Biochemist: The target is a DUF4375 domain-containing protein from Planctomycetaceae, possibly just one domain of it, and the binder is a nanobody.

The target sequence is: MSERLEEKTNPLMEAVTSDARWELEDELLVQVLGFTLYGYAFGVGRVIFLMDVEDINASVAGQLAALGVGPKYAQGLVEAAFECFMNEEDQSVHSQLVNIGHSHIASEDLSECVESIFKNTETLREHME

The starting nanobody is: DVQLQESGGGLVQAGGSLRLSCAASGSLLNFFAVGWWRQAPGKEREFVARILSYGSTHLADSVKGRFTISIDSAENTLALQMNRLKPEDTAVYYCFAVAFEDYWGQGTQVTVSS

The predicted pose of the binder on its target:
Amino acid sequence: MSERLEEKTNPLMEAVTSDARWELEDELLVQVLGFTLYGYAFGVGRVIFLMDVEDINASVAGQLAALGVGPKYAQGLVEAAFECFMNEEDQSVHSQLVNIGHSHIASEDLSECVESIFKNTETLREHME
Amino acid sequence: DVQLQESGGGLVQAGGSLRLSCAASGSLLNFFAVGWWRQAPGKEREFVARILSYGSTHLADSVKGRFTISIDSAENTLALQMNRLKPEDTAVYYCFAVAFEDYWGQGTQVTVSS
Repeated sequence: MSERLEEKTNPLMEAVTSDARWELEDELLVQVLGFTLYGYAFGVGRVIFLMDVEDINASVAGQLAALGVGPKYAQGLVEAAFECFMNEEDQSVHSQLVNIGHSHIASEDLSECVESIFKNTETLREHME
Repeated sequence: DVQLQESGGGLVQAGGSLRLSCAASGSLLNFFAVGWWRQAPGKEREFVARILSYGSTHLADSVKGRFTISIDSAENTLALQMNRLKPEDTAVYYCFAVAFEDYWGQGTQVTVSS
């Protein structure tokens, strides 16, 4: 059961989803959140709580689905994030987002992680236009 | 450095079909998004279609129902299937890829004759 993991991830999710910039219909933002959250949750789950990967992945997929995205969409994001993280030579944007989230596992204040989610979304959006 | 190379352009009669391909020097899934823009002579570049590597596709209203965008992961190619082509689709078509920088191909000419 992943209740302990969610005690660590809930503050991050609450800060993001309560921010005025949050919109569920913004797929870029949902994607950036998903990859960043995965890196954070994987690090906390594996390093701090010694959880099995399957339990971490199920917890993150559940948290993303609870935002209101489709369950298959949430599962697909988690699978993609896991593959990016497990491929040590992966230099994709997605792997960079996962690594950002992972870098915060020991942080006492997640405000920088939250801000990175919104700023990275805008950087990607600017290059899509 | 990323290099994008388009192929599959050419001359086609109105109502016909063409399939454009874009090959990348690295994995297309390394980008946040990949897609197609086009530019007709004397006009600004116009968005055609985009696919988020792990997300949704988006097409311009002018091509919805006629064009399909896809990634073939096994072949590492981005494709644009263009059906029911119109003279208004005549343009140079550019592959583009988005990360924290953007990358563009050199373009391939599509000419639709009436």

What does the site look like?

Structural biologist: It is mostly helical, with hydrophobic target residues such as Leu28, Phe35, Val93 and Leu124 among polar ones such as Glu27, Gln31 and His94. It also includes a loop running from Glu126 to Glu129. Numbering is sequential along each chain, without an antibody scheme. All structures and outcomes here are computed, not measured.

Biochemist: What does F32M do in the binder's CDR1?

Structural biologist: Computed binding goes up. Like the phenylalanine, Met32 lies against the target's Leu28, Gln31, Val93, Leu124 and Met128, but it trades Val32 for His94. The binder's framework residue Trp37 also reaches target Glu129. A slim, flexible side chain probably fits this largely hydrophobic pocket better than a rigid ring. This variant becomes the working design.

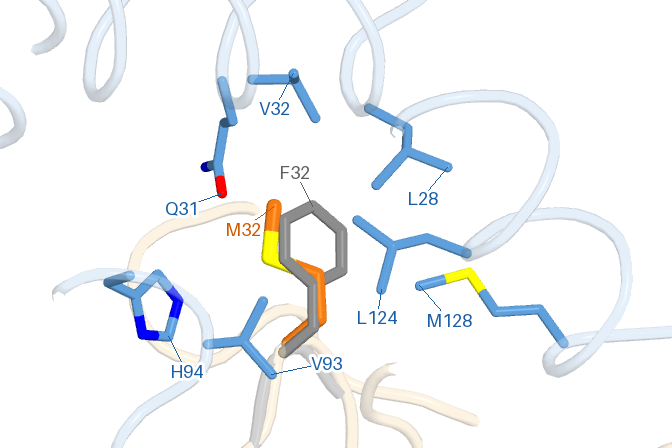
F32M, with the old side chain in gray, the new one in orange, and target residues including Leu28, Val93 and Met128 in blue. Only one of the repeated predictions is pictured each time, with dashes for its possible hydrogen bonds; the description keeps to bonds found in a majority of the models.

Biochemist: And F31N, next door?

Structural biologist: It is predicted to impair binding severely. Phe31 only grazes the target's His94, yet with asparagine there the nanobody cannot be placed reliably on the target. So small a contact doesn't explain the loss, though the ring may help shape CDR1. Phe31 stays.

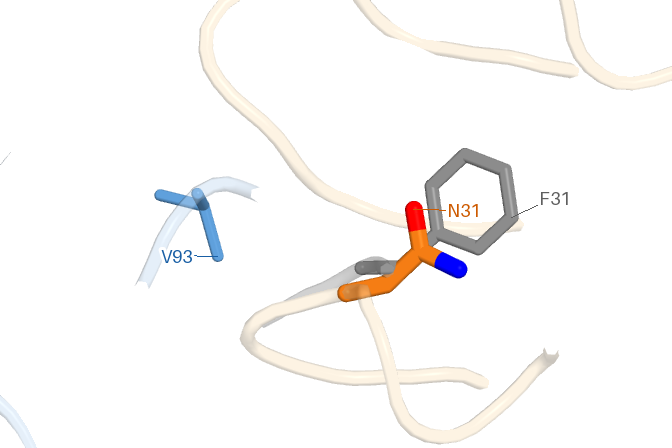
F31N, shown with target Val93.

Biochemist: What about D102H in CDR3?

Structural biologist: Computed binding is essentially unchanged. Both side chains rest against target His127. The new histidine adds a hydrogen bond to that residue's backbone, and the backbone of binder Ala99 also bonds to His127. These extra bonds bring no clear benefit, so the edit isn't kept.

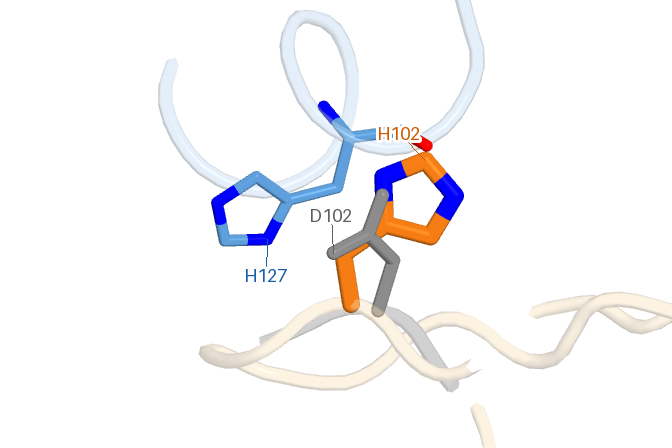
D102H beside target His127.

Biochemist: How does V98I fare, in the same loop?

Structural biologist: Computed binding goes down. Isoleucine touches the same target residues as valine, His127 and Met128, so the contacts offer no clear cause. Perhaps the larger branched side chain fits awkwardly while reaching no new partner. The working design keeps valine.

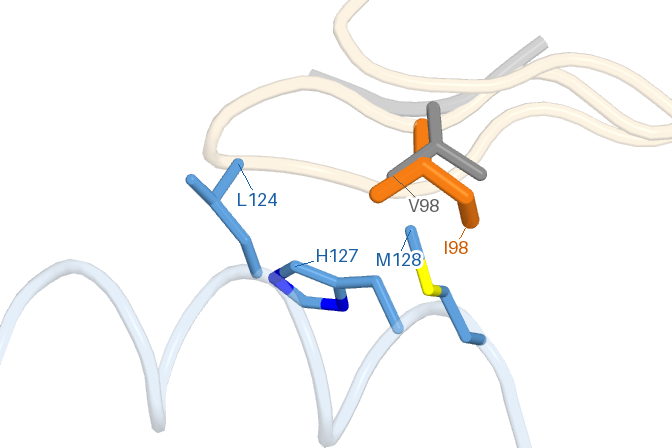
V98I with target Leu124, His127 and Met128.

Biochemist: And V98R?

Structural biologist: That edit is predicted to improve binding. Arg98 keeps the contact with target Met128, leaves His127, and reaches Leu124 and Glu126, forming a salt bridge with the glutamate. Its long stem and positive tip seem to suit a hydrophobic patch with an acid beside it.

The binder's framework joins in, with Trp37 touching target His127 and hydrogen bonding to its backbone, and Phe47 meeting Met128. In exchange, binder Phe100 loses its contact with Thr123 and its backbone bond to His127, and Asp102 stops packing against that histidine. Arg98 is carried forward.

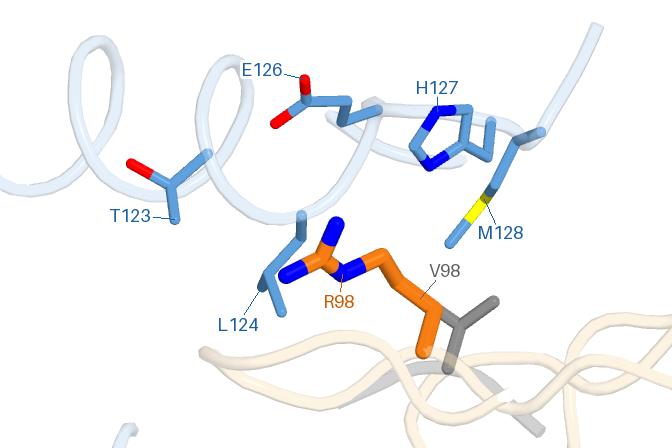
V98R among target Leu124, Glu126, His127 and Met128.

Biochemist: With that arginine in place, what does D102A do?

Structural biologist: Computed binding rises. In the working design, Asp102 hydrogen bonds to target His127, whereas alanine hardly reaches it. Losing a bond doesn't explain a gain, but partly burying a carboxylate may cost more than the bond repays, especially near an acidic target loop. Ala102 joins the working design.

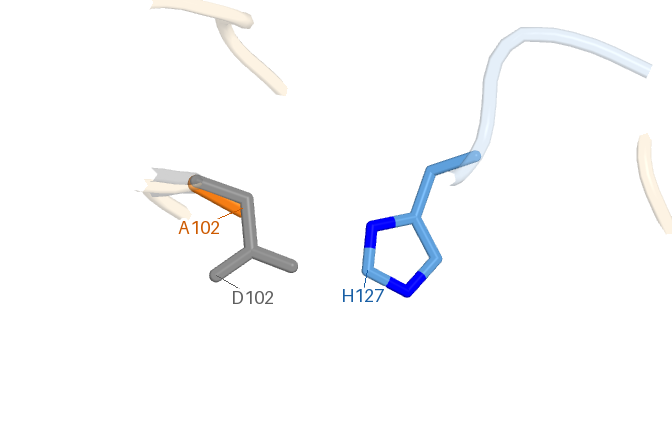
D102A next to target His127.

Biochemist: What happens on going back to valine, with R98V?

Structural biologist: The reversal is predicted to impair binding. Valine touches the target's Leu124, His127 and Met128, but arginine's salt bridge to Glu126 and its hydrogen bond to that residue's backbone are gone. Binder Trp37 also lets go of His127, and Met32 of Gln31. Phe100 recovers its earlier contacts, apparently without making up the difference, so Arg98 stays.

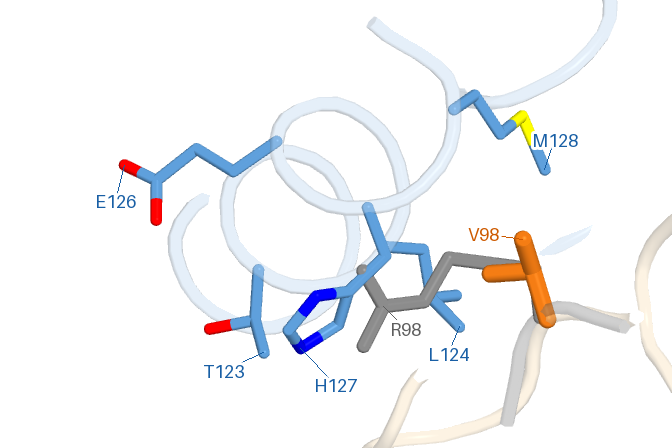
R98V with the target stretch that includes Thr123, Glu126 and Met128.

Biochemist: And M32F together with R98V?

Structural biologist: Computed binding drops sharply. Position 98 again loses target Glu126, while Phe32 picks up target Val32 but loses Met128. The binder's Trp37 and Phe47 lose their hold on His127 and Met128, respectively. Since the drop exceeds that of R98V alone, methionine appears to have its own value at 32. Neither edit is kept.

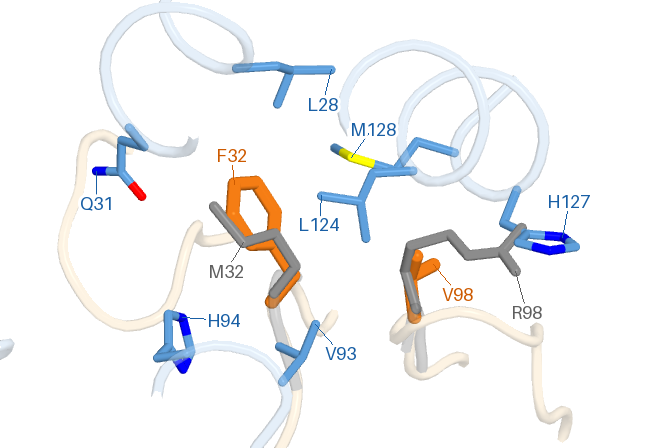
M32F and R98V, with target residues including Leu28, Val93, His127 and Met128.

Biochemist: What about S56N in CDR2, paired with A99I in CDR3?

Structural biologist: The pair is predicted to impair binding greatly, leaving no trustworthy model of the complex. In the working design, Ser56 hydrogen bonds to target Glu27 through both backbone and side chain, and Ala99 just brushes target Val93 and Leu124. Asparagine might spoil that bonding geometry, or isoleucine might crowd CDR3. Their effects can't be separated, and both are dropped.

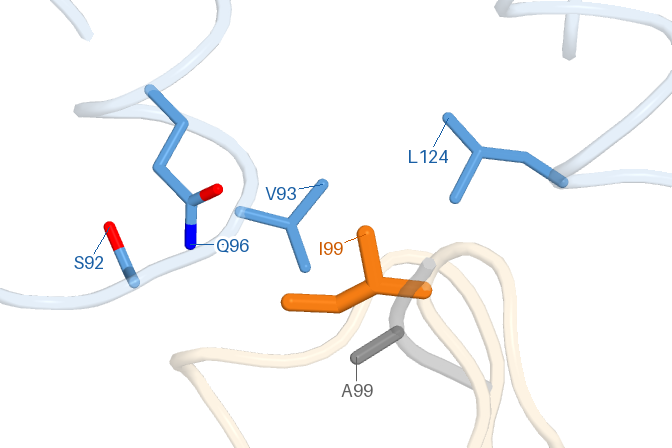
A99I laid onto the working design's pose, near target Ser92, Val93, Gln96 and Leu124.

Biochemist: How about Y54F in CDR2, combined with R98V?

Structural biologist: Computed binding goes down steeply. Tyr54 sits against the target's Phe35, Ala80 and His94, and its backbone hydrogen bonds to Gln31. Phenylalanine still touches Gln31, Phe35 and Ala80, but loses that bond and His94, meeting Gly76 and Leu77 instead. Val98 gives up Glu126 as before, while binder His58 gains a bond to target Glu27.

R98V alone costs less, so the tyrosine hydroxyl probably matters, perhaps by influencing where the ring settles. The working design is unchanged.

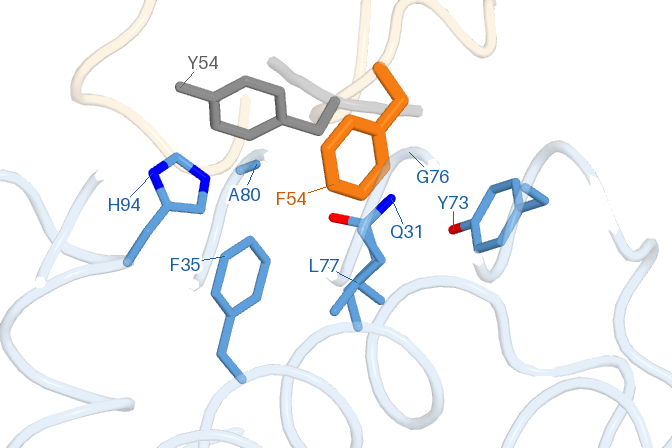
Y54F among target residues including Gln31, Phe35, Leu77 and His94.

Biochemist: Back in CDR1, what does N30L do?

Structural biologist: It brings a large fall in computed binding, and the nanobody's position becomes uncertain. Asn30 lies against target Ser92 and shares a backbone-to-backbone hydrogen bond with Val93. Leucine could make that bond in principle, but asparagine may favor the loop shape it requires and better suit the polar surroundings. Asn30 is retained.

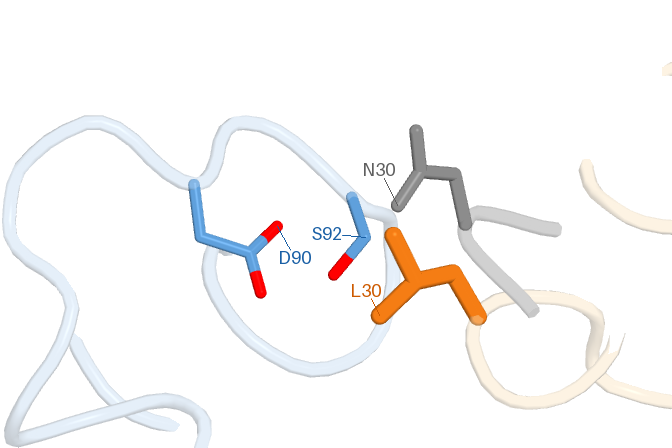
N30L beside target Asp90 and Ser92.

Biochemist: And F31N on the current working design?

Structural biologist: Again computed binding falls a long way, with no dependable arrangement of the two proteins. Phe31 makes only glancing contact with target Val93 and His94. The same result in two backgrounds suggests that the ring has a structural role, and it stays.

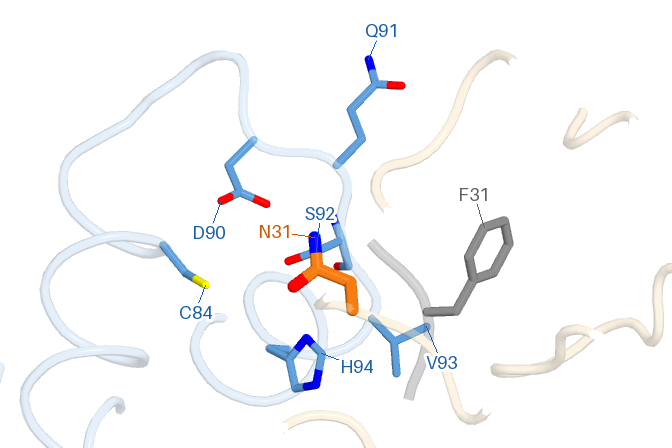
F31N superimposed on the working design's pose, with target residues including Asp90, Val93 and His94.

Biochemist: What comes of R50G in CDR2?

Structural biologist: It is predicted to impair binding heavily. Arg50 leans on target Met128, and the glycine variant has no convincing placement. Glycine removes that contact and loosens the backbone, and either could contribute. The edit is set aside.

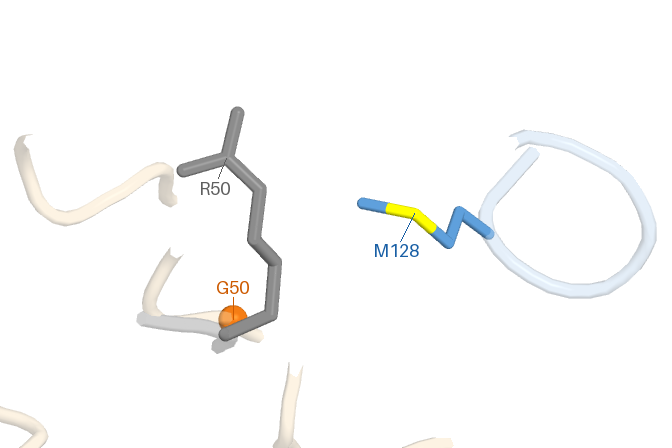
R50G with target Met128.

Biochemist: What about M32W?

Structural biologist: Computed binding plunges, and the new contacts can't be assigned with confidence. Met32 nestles among the target's Leu28, Gln31, Val93, Leu124 and Met128, where tryptophan is probably too bulky. That fits a pocket that tolerates phenylalanine but prefers methionine, which remains in place.

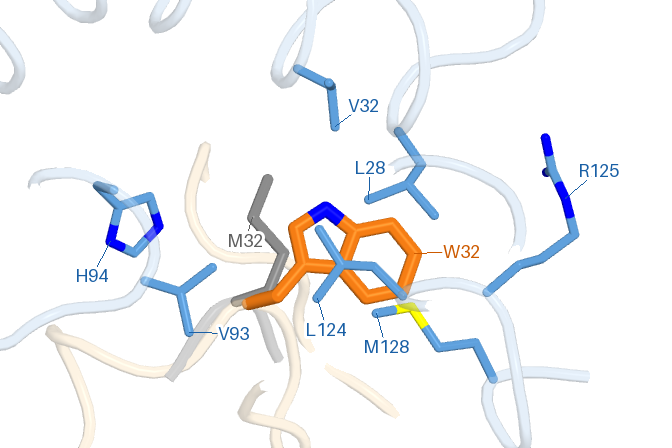
M32W laid onto the working design's pose, amid target residues including Leu28, Val93, Leu124 and Met128.

Biochemist: And R98M?

Structural biologist: This variant is predicted to impair binding strongly. Methionine touches target Leu124, His127 and Met128 but makes none of arginine's bonds to Glu126. Binder Met32 also loses Gln31 and Met128, and Trp37 loses its bond to the His127 backbone, although Ala99 and Phe100 gain contacts. Length alone seems insufficient without the charged tip, so arginine is kept.

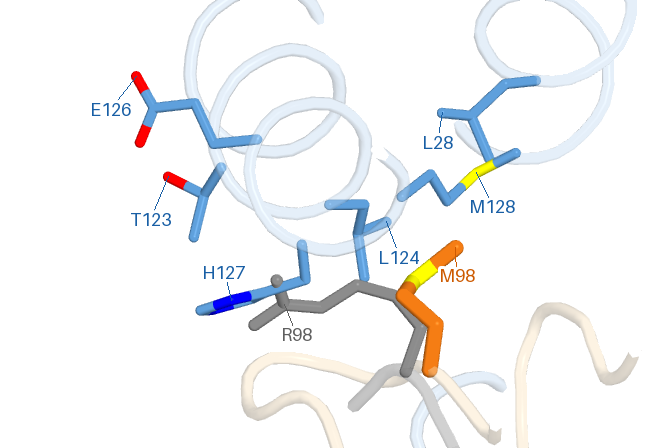
R98M near target residues including Leu124, Glu126, His127 and Met128.

Biochemist: What do S53I in CDR2 and A99G in CDR3 do together?

Structural biologist: Computed binding goes up. Ser53 scarcely reaches target His94, whereas isoleucine packs against it. Gly99, like alanine, only skims target Val93 and Leu124. Nearby, binder Leu52 exchanges Met128 for Leu28 and Gln31, and Phe100 gains Leu97. Isoleucine may add useful nonpolar surface, and glycine may let CDR3 settle differently, but neither can be credited alone. Both are kept.

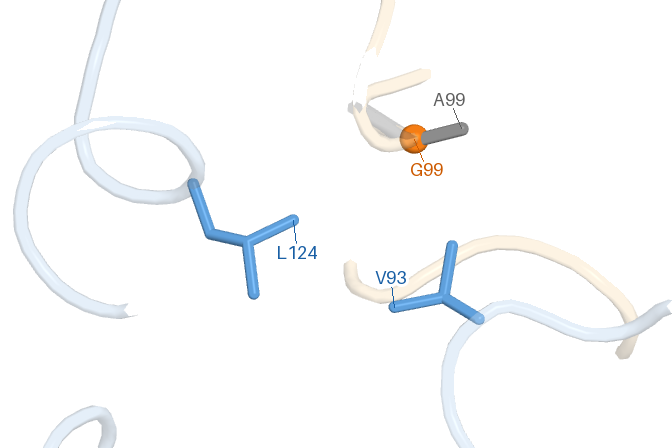
A99G beside target Val93 and Leu124.

Biochemist: Which design ranks best overall?

Structural biologist: That last variant, which carries F32M, S53I, V98R, A99G and D102A. Its computed binding is far above that of the start, and its interface is predicted with confidence.

Its sequence is: DVQLQESGGGLVQAGGSLRLSCAASGSLLNFMAVGWWRQAPGKEREFVARILIYGSTHLADSVKGRFTISIDSAENTLALQMNRLKPEDTAVYYCFARGFEAYWGQGTQVTVSS

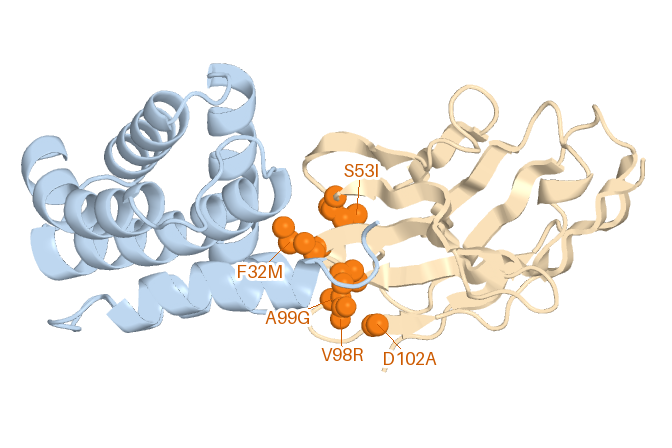
The whole final complex, with the target in pale blue, the binder in pale orange, and the side chains that differ from the start as orange spheres.

Biochemist: So what does this target want from a binder?

Structural biologist: The predictions favor a flexible hydrophobic methionine at binder position 32, between the target's Leu28, Val93 and Leu124. They also favor arginine at 98, pairing with target Glu126 while framework Trp37 and Phe47 engage the same loop. Alanine is preferred to aspartate at 102, and isoleucine at 53 is favored together with glycine at 99.

They support keeping the binder's Asn30, Phe31 and Arg50, and probably Tyr54. Ser56 supplies hydrogen bonds to target Glu27 and Phe100 covers Val93 and Leu124, although no variant isolates either one.

They argue against aromatic rings at 32, against valine, isoleucine or methionine at 98, and against combining Asn56 with Ile99. They also warn against judging a residue by its contacts alone, since Asp102 makes a hydrogen bond the binder can spare, while Phe31 hardly meets the target and is costly to exchange for asparagine.